The surface this nanobody covered on Pcc1, a protein annotated as a transcription factor from a Candidatus Woesearchaeota archaeon, consisted of a strand near the N terminus, the loop after it and the neighbouring helices. The structures here were modelled rather than measured, so read every effect on binding as a prediction.

The target sequence was: MDYTCELIINLDCKEVEHFYKSLLPELENGERDRCEFSVHKLKDKIKINIKAKDSVALRATLNNITKLFTVYEKIAQTRNSGF

The starting nanobody was: QVQLQESGGGLVQAGGSLRLSCAASAAIFSAKAVGWYRQAPGKERAAAAAAFSGRIIIAADSVKGRFTISRDNAKNTVYLQMNSLKPEDTAVYYCAAGETFVDDYDYWGQGTQVTVSS

Modelled complex:
Amino acid sequence: MDYTCELIINLDCKEVEHFYKSLLPELENGERDRCEFSVHKLKDKIKINIKAKDSVALRATLNNITKLFTVYEKIAQTRNSGF
Amino acid sequence: QVQLQESGGGLVQAGGSLRLSCAASAAIFSAKAVGWYRQAPGKERAAAAAAFSGRIIIAADSVKGRFTISRDNAKNTVYLQMNSLKPEDTAVYYCAAGETFVDDYDYWGQGTQVTVSS
Repeated sequence: MDYTCELIINLDCKEVEHFYKSLLPELENGERDRCEFSVHKLKDKIKINIKAKDSVALRATLNNITKLFTVYEKIAQTRNSGF
Repeated sequence: QVQLQESGGGLVQAGGSLRLSCAASAAIFSAKAVGWYRQAPGKERAAAAAAFSGRIIIAADSVKGRFTISRDNAKNTVYLQMNSLKPEDTAVYYCAAGETFVDDYDYWGQGTQVTVSS
């Protein structure tokens, strides 16, 4: 019984490529035992379709991706340090 | 202590639309992910759509393309626009807030009933 959803990450045009590169290792890890996903990079967003074997696997995958984005946002917020 | 307050539920015909509102305190709105869950009679509560930080949107495939989540930062309000409603969408809809997406929600609203008739 499959759990499926779509995750949309809205980003500025300049952010899309940077976050996509951060996302790639998560997609290419061996964490495919309980989840499959397809990723679509667009001009100002990234769409991820997720198919999980169960709700635990879906939760874990979503939490990993959203945690990655949270880290990304915190790094972007240090921009006013001058670098 | 100001919690989450849902509004906008009601009775609607299949194919119709509703907009649900979730008013949150400023502290919750600024610090938490806010999402919408639904519970149909005799079923477990399940995620319908969620938004994190205003930039991440998650939607179950059963509602994809039909439900749109949005935020109004000036009013500390999260909206769920529901279009092309089906009888299967009949449920109590809950607003919830937490640190992460699934199962980490610390705050729940009272729920608002949505009934879709054929």

Residues are numbered sequentially along each chain, not by an antibody convention. The starting design had no convincing pose on the target. Every change below was made in the binder, on the best design so far.

The first variant changed lysine 32 to arginine in CDR1 and phenylalanine 101 to leucine in CDR3. In a word, the prediction was better. A defined complex appeared, with Arg32 forming a salt bridge to the target's Glu73 and Leu101 resting against its Thr66, both on one helix. Arginine's reach and leucine's smaller bulk could each have helped, but neither was tested alone. Both were carried forward.

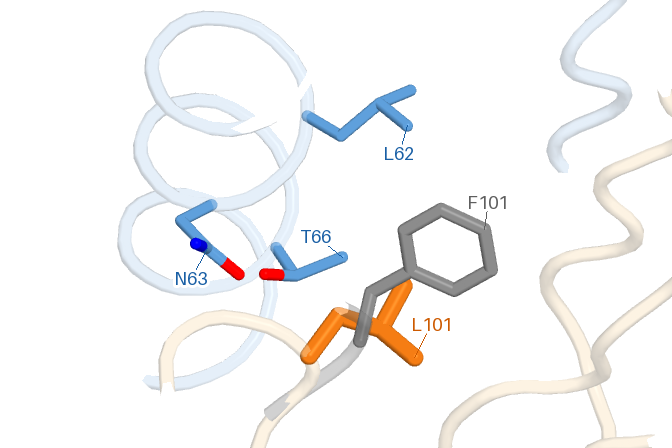
Phenylalanine 101 to leucine beside the target's Leu62, Asn63 and Thr66, with the old side chain gray, the new one orange and target residues blue. Here and below, any dashes link polar atoms that lie close in one sampled model; the text follows the consensus of the predictions, so the two can differ.

With arginine 32 to glutamate and, in CDR2, isoleucine 58 to leucine, the binder showed a large loss of predicted affinity against the best design so far. No reliable pose remained. Glutamate put a negative charge where arginine had paired with the target's Glu73, while leucine reshaped a side chain that had fitted against the target's Cys5, Leu7 and Leu62. Either could have been responsible.

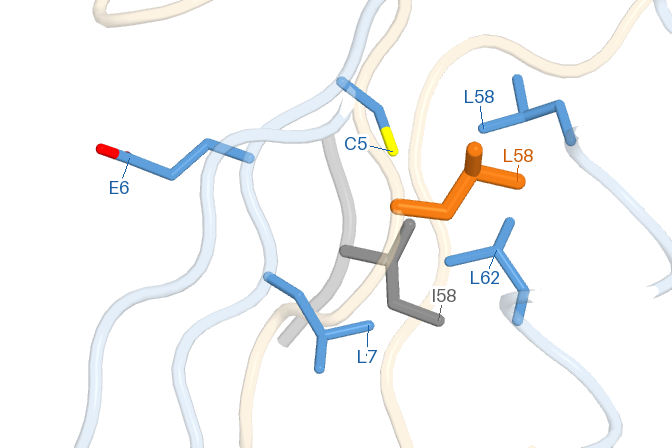
Isoleucine 58 to leucine, overlaid on the earlier pose, with the target's Cys5, Leu7, Leu58 and Leu62.

Changing isoleucine 58 to valine by itself left the best design so far much the stronger predicted binder. The variant had no dependable pose. Valine is one carbon shorter and may have filled the hydrophobic patch between the target's strand and helix less well, though that is a small difference for so large an effect.

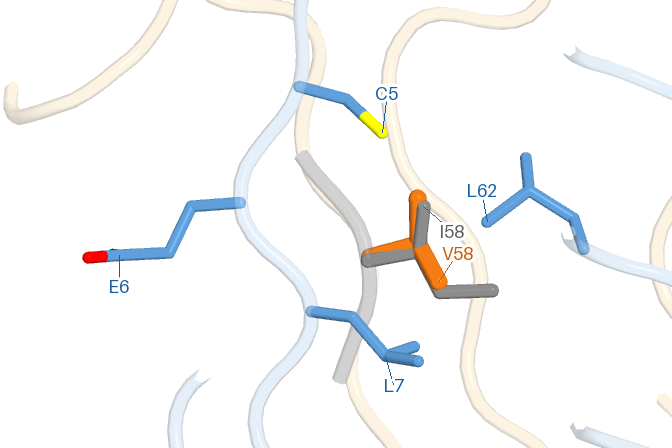
Isoleucine 58 to valine near the target's Cys5, Glu6, Leu7 and Leu62.

The variant with valine 102 to glycine, in CDR3, was predicted to bind more avidly than the best design so far. Valine had leaned on the target's Asn63, whereas glycine made a backbone hydrogen bond to its Arg59, and the binder's Thr100 and Asp103 both gained hydrogen bonds to Asn63. I suspect that removing the side chain let the loop settle against the helix. The glycine was kept.

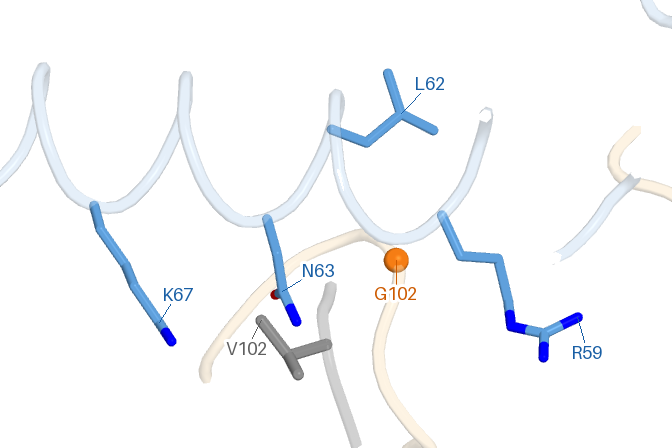
Valine 102 to glycine with the target's Arg59, Leu62, Asn63 and Lys67.

With threonine 100 to leucine, predicted binding worsened sharply. The model no longer placed the binder with any certainty. Leucine has no hydroxyl to continue threonine's hydrogen bond to the target's Asn63, which may have mattered in the loop as it then stood.

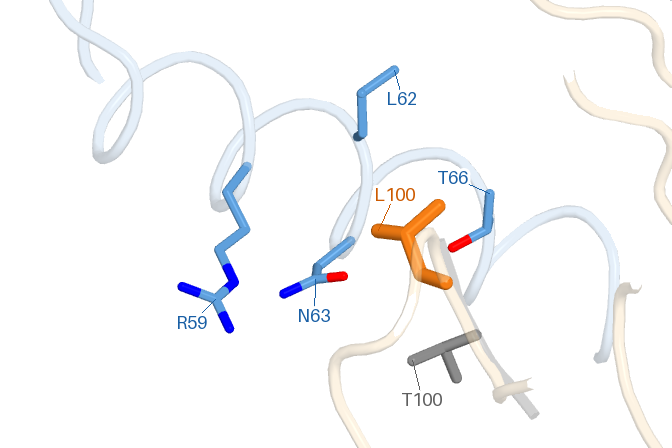
Threonine 100 to leucine near the target's Arg59, Leu62, Asn63 and Thr66.

The next variant combined phenylalanine 52 to threonine in CDR2 with glycine 102 to serine. Of the two designs, the best so far was by a long way the better predicted binder, and the variant lacked a credible pose. Threonine could hardly cover the target's Thr66 and Phe69 as the aromatic ring had, and serine may have constrained the backbone that bonded to its Arg59. The two effects could not be separated.

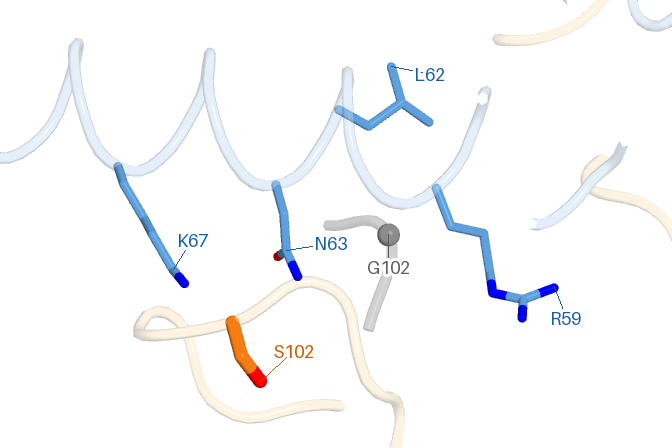
Glycine 102 to serine, overlaid on the earlier pose, with the target's Arg59, Leu62, Asn63 and Lys67.

Isoleucine 58 to valine came up again, now with Gly102 in place, and I would sum up the prediction as neutral. Valine still met the target's Cys5 and Leu7 but fell short of Leu62. That contact was evidently dispensable here, perhaps because the altered CDR3 steadied the complex. Isoleucine stayed.

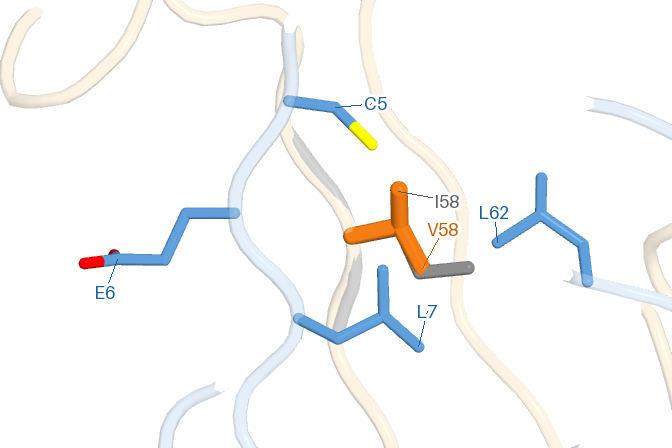
Isoleucine 58 to valine beside the target's Cys5, Glu6, Leu7 and Leu62.

The binder carrying glycine 102 to lysine showed a steep drop in computed affinity. Its pose became uncertain. A long, positive side chain would be an awkward neighbour for the target's Arg59, to which the glycine backbone had bonded. Together with the valine and serine results, this suggested that the position had little use for a side chain.

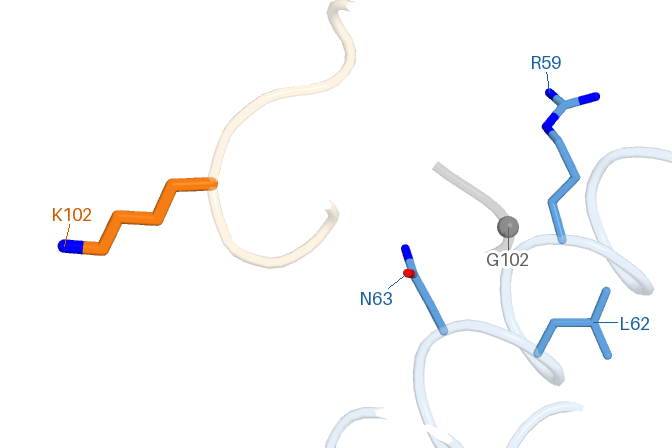
Glycine 102 to lysine, overlaid on the earlier pose, with the target's Arg59, Leu62 and Asn63.

Pairing serine 53 to glycine, in CDR2, with isoleucine 58 to valine left the best design so far well ahead in predicted binding. No clear pose emerged. Ser53 had touched the target's Phe69 and hydrogen-bonded to its Glu73, and glycine gave up that side chain while loosening the backbone. Since valine alone had been tolerated in this same design, suspicion fell on the glycine, by itself or in combination.

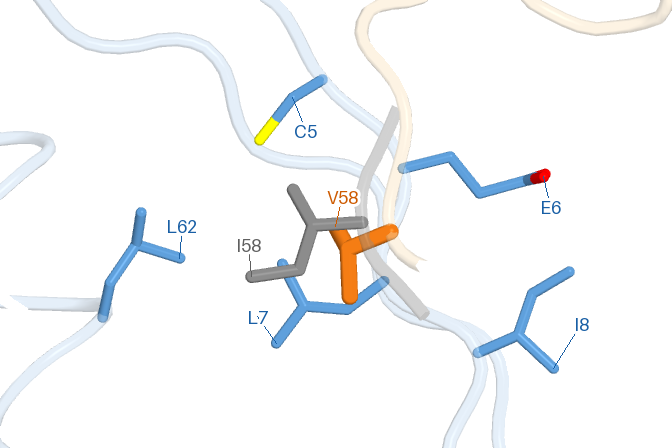
Isoleucine 58 to valine, overlaid on the earlier pose, with the target's Cys5, Leu7, Ile8 and Leu62.

The arginine 55 to histidine variant, also in CDR2, was expected to bind far less avidly than the best design so far. It found no settled position. Arg55 had hydrogen-bonded to the target's Asn10 through both backbone and side chain, formed a salt bridge with its Glu15 and lain against its Phe69. Histidine, shorter and mostly uncharged, probably could not span those partners.

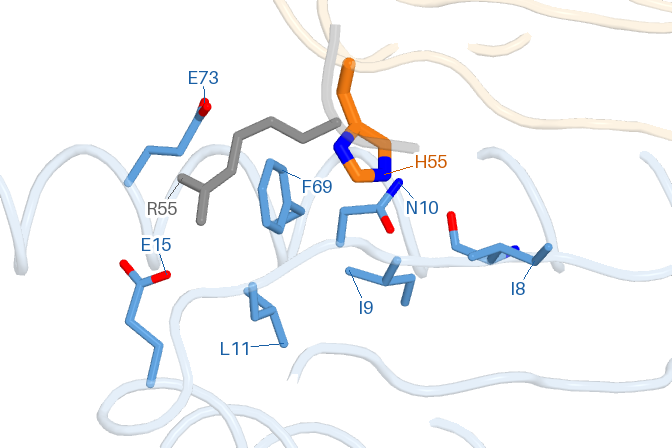
Arginine 55 to histidine, overlaid on the earlier pose, with the target's Asn10, Glu15, Phe69 and Glu73.

With glycine 54 to serine, modelled binding fell a long way. The pose was lost even though Gly54 had made no lasting contact with the target, so the contacts did not explain it. The CDR2 turn may need a backbone conformation that glycine adopts most easily.

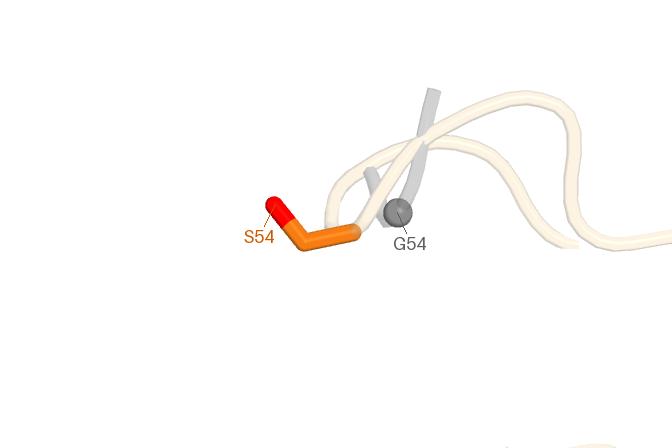
Glycine 54 to serine, with no target residue close enough to draw.

Between the isoleucine 56 to glutamate variant and the best design so far, the prediction strongly favored the latter. The variant could not be placed reliably. Ile56, in CDR2, had nestled against the target's Ile9 and Phe69, and burying a carboxylate among such nonpolar groups would presumably be costly.

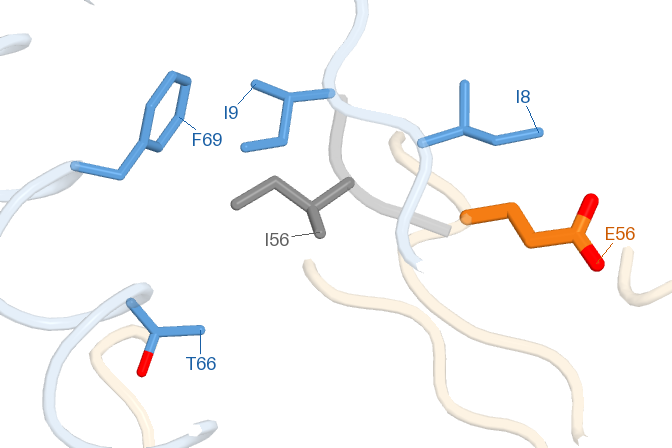
Isoleucine 56 to glutamate, overlaid on the earlier pose, with the target's Ile8, Ile9, Thr66 and Phe69.

For isoleucine 57 to threonine, one step along CDR2, my word for the prediction would be better. Both residues made the same backbone hydrogen bond with the target's Ile8, and the binder's Gly102 actually lost its bond to the target's Arg59, so the contacts did not account for the gain. Threonine keeps the branching that suits a strand and may be more comfortable facing solvent. It was carried forward.

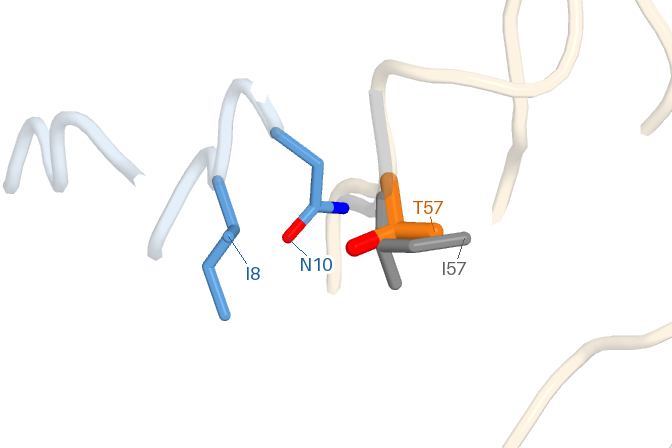
Isoleucine 57 to threonine beside the target's Ile8 and Asn10.

A binder with two CDR3 changes, threonine 100 to leucine and aspartate 104 to glutamate, showed much lower predicted affinity than the best design so far. It had no trustworthy pose. By now Thr100 only grazed the target's Asn63, and Asp104 had no consistent partner on the target, so lost contacts offered little explanation. The loop's shape may have been disturbed.

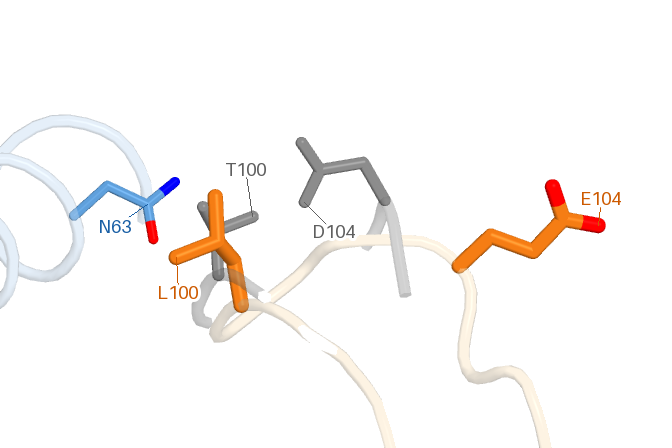
Threonine 100 to leucine and aspartate 104 to glutamate, with the target's Asn63.

Combining threonine 100 to leucine with aspartate 106 to alanine, also in CDR3, left the best design so far the better predicted binder by a wide margin. A pose survived, with Leu100 against the target's Asn63 and Lys67, and position 106 had no regular contact before or after. However, the binder's Arg32 and Ser53 both let go of the target's Glu73, and its Leu101 left Thr66. The new packing seemed to come at the expense of the grip farther along the helix.

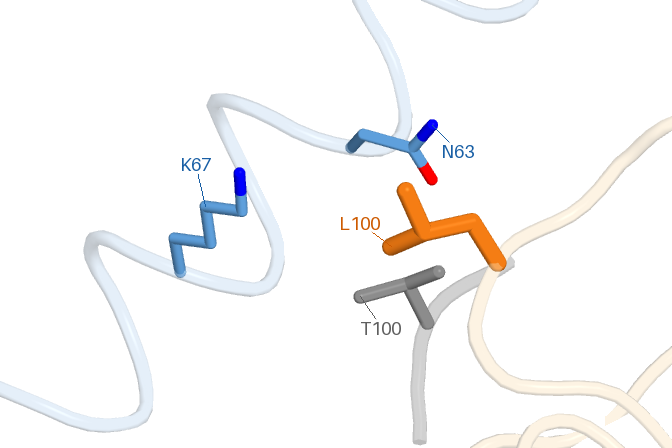
Threonine 100 to leucine beside the target's Asn63 and Lys67.

The serine 30 to arginine variant, in CDR1, was predicted to bind about as well as the best design so far. Neither residue engaged the target steadily. The binder's Arg55 lost its salt bridge to the target's Glu15 without apparent cost, suggesting that this bridge was only part of its contribution. Serine stayed.

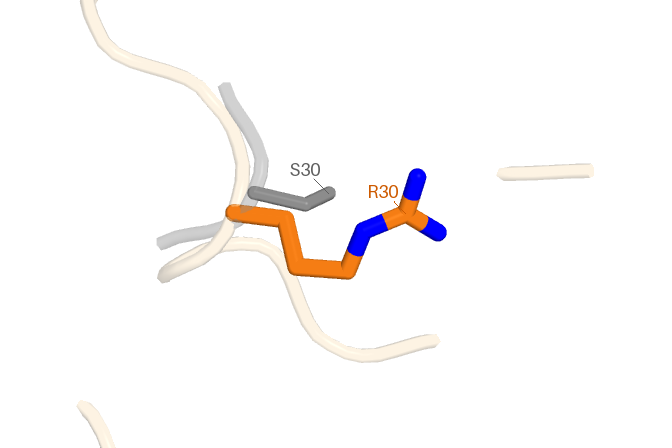
Serine 30 to arginine, with no target residue close enough to draw.

With threonine 100 to leucine and tyrosine 105 to arginine, both in CDR3, predicted binding improved. Leu100 again lay against the target's Asn63 and Lys67, but this time the binder's Leu101 gained a backbone hydrogen bond to Asn63, and its framework Glu44 gained a hydrogen bond to the target's Ser55. Neither tyrosine nor arginine at 105 held a contact with the target. Because leucine had fared badly in every other setting, I would infer that Arg105 helped the loop accommodate it, although arginine was never tested alone. Both changes were kept.

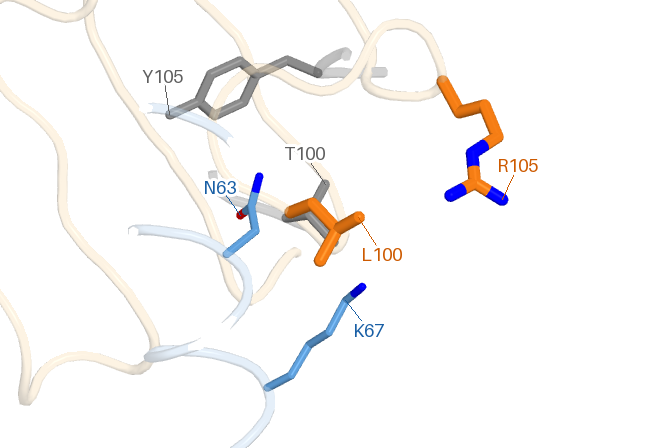
Threonine 100 to leucine and tyrosine 105 to arginine, with the target's Asn63 and Lys67.

That variant was the best overall, with a confidently modelled interface and far better predicted binding than the start. It had acquired Arg32, Thr57, Leu100, Leu101, Gly102 and Arg105.

Its sequence was: QVQLQESGGGLVQAGGSLRLSCAASAAIFSARAVGWYRQAPGKERAAAAAAFSGRITIAADSVKGRFTISRDNAKNTVYLQMNSLKPEDTAVYYCAAGELLGDDRDYWGQGTQVTVSS

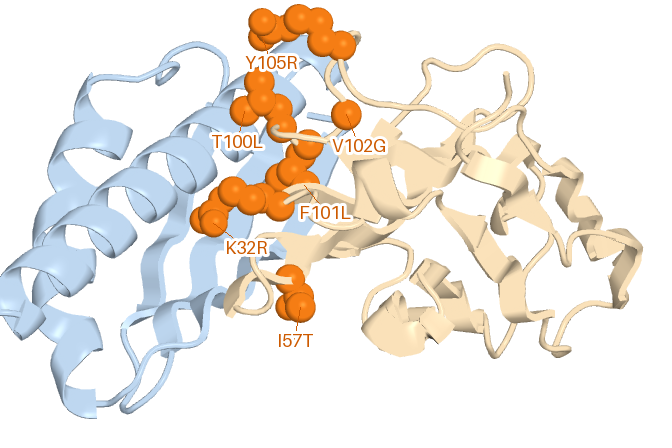
The final complex, with the target pale blue, the binder pale orange and side chains that differ from the start as orange spheres.

What the predictions favor for this target is, first, a binder strand paired with the target's own. The binder's Arg55, Thr57, Ala59 and Asp61 made backbone bonds to the target's Asn10, Ile8, Glu6 and Thr4, respectively, with the framework Lys64 adding a salt bridge to Glu6. Beside that strand, the models favor hydrophobic binder side chains: Phe52 and Ile56 around the target's Phe69, and Ile58 against its Cys5, Leu7 and Leu62, where valine was tolerated only in some settings. They also favor arginines at binder positions 32 and 55, facing the target's Glu73 and Glu15, along with serine at 53, threonine at 57 and glycines at 54 and 102. Near the target's Asn63 they favor the binder's Leu101, and Leu100 only in company with Arg105. The predictions argue against acidic residues at binder position 56 and probably 32, against shortening Arg55, and against adding a side chain to either glycine.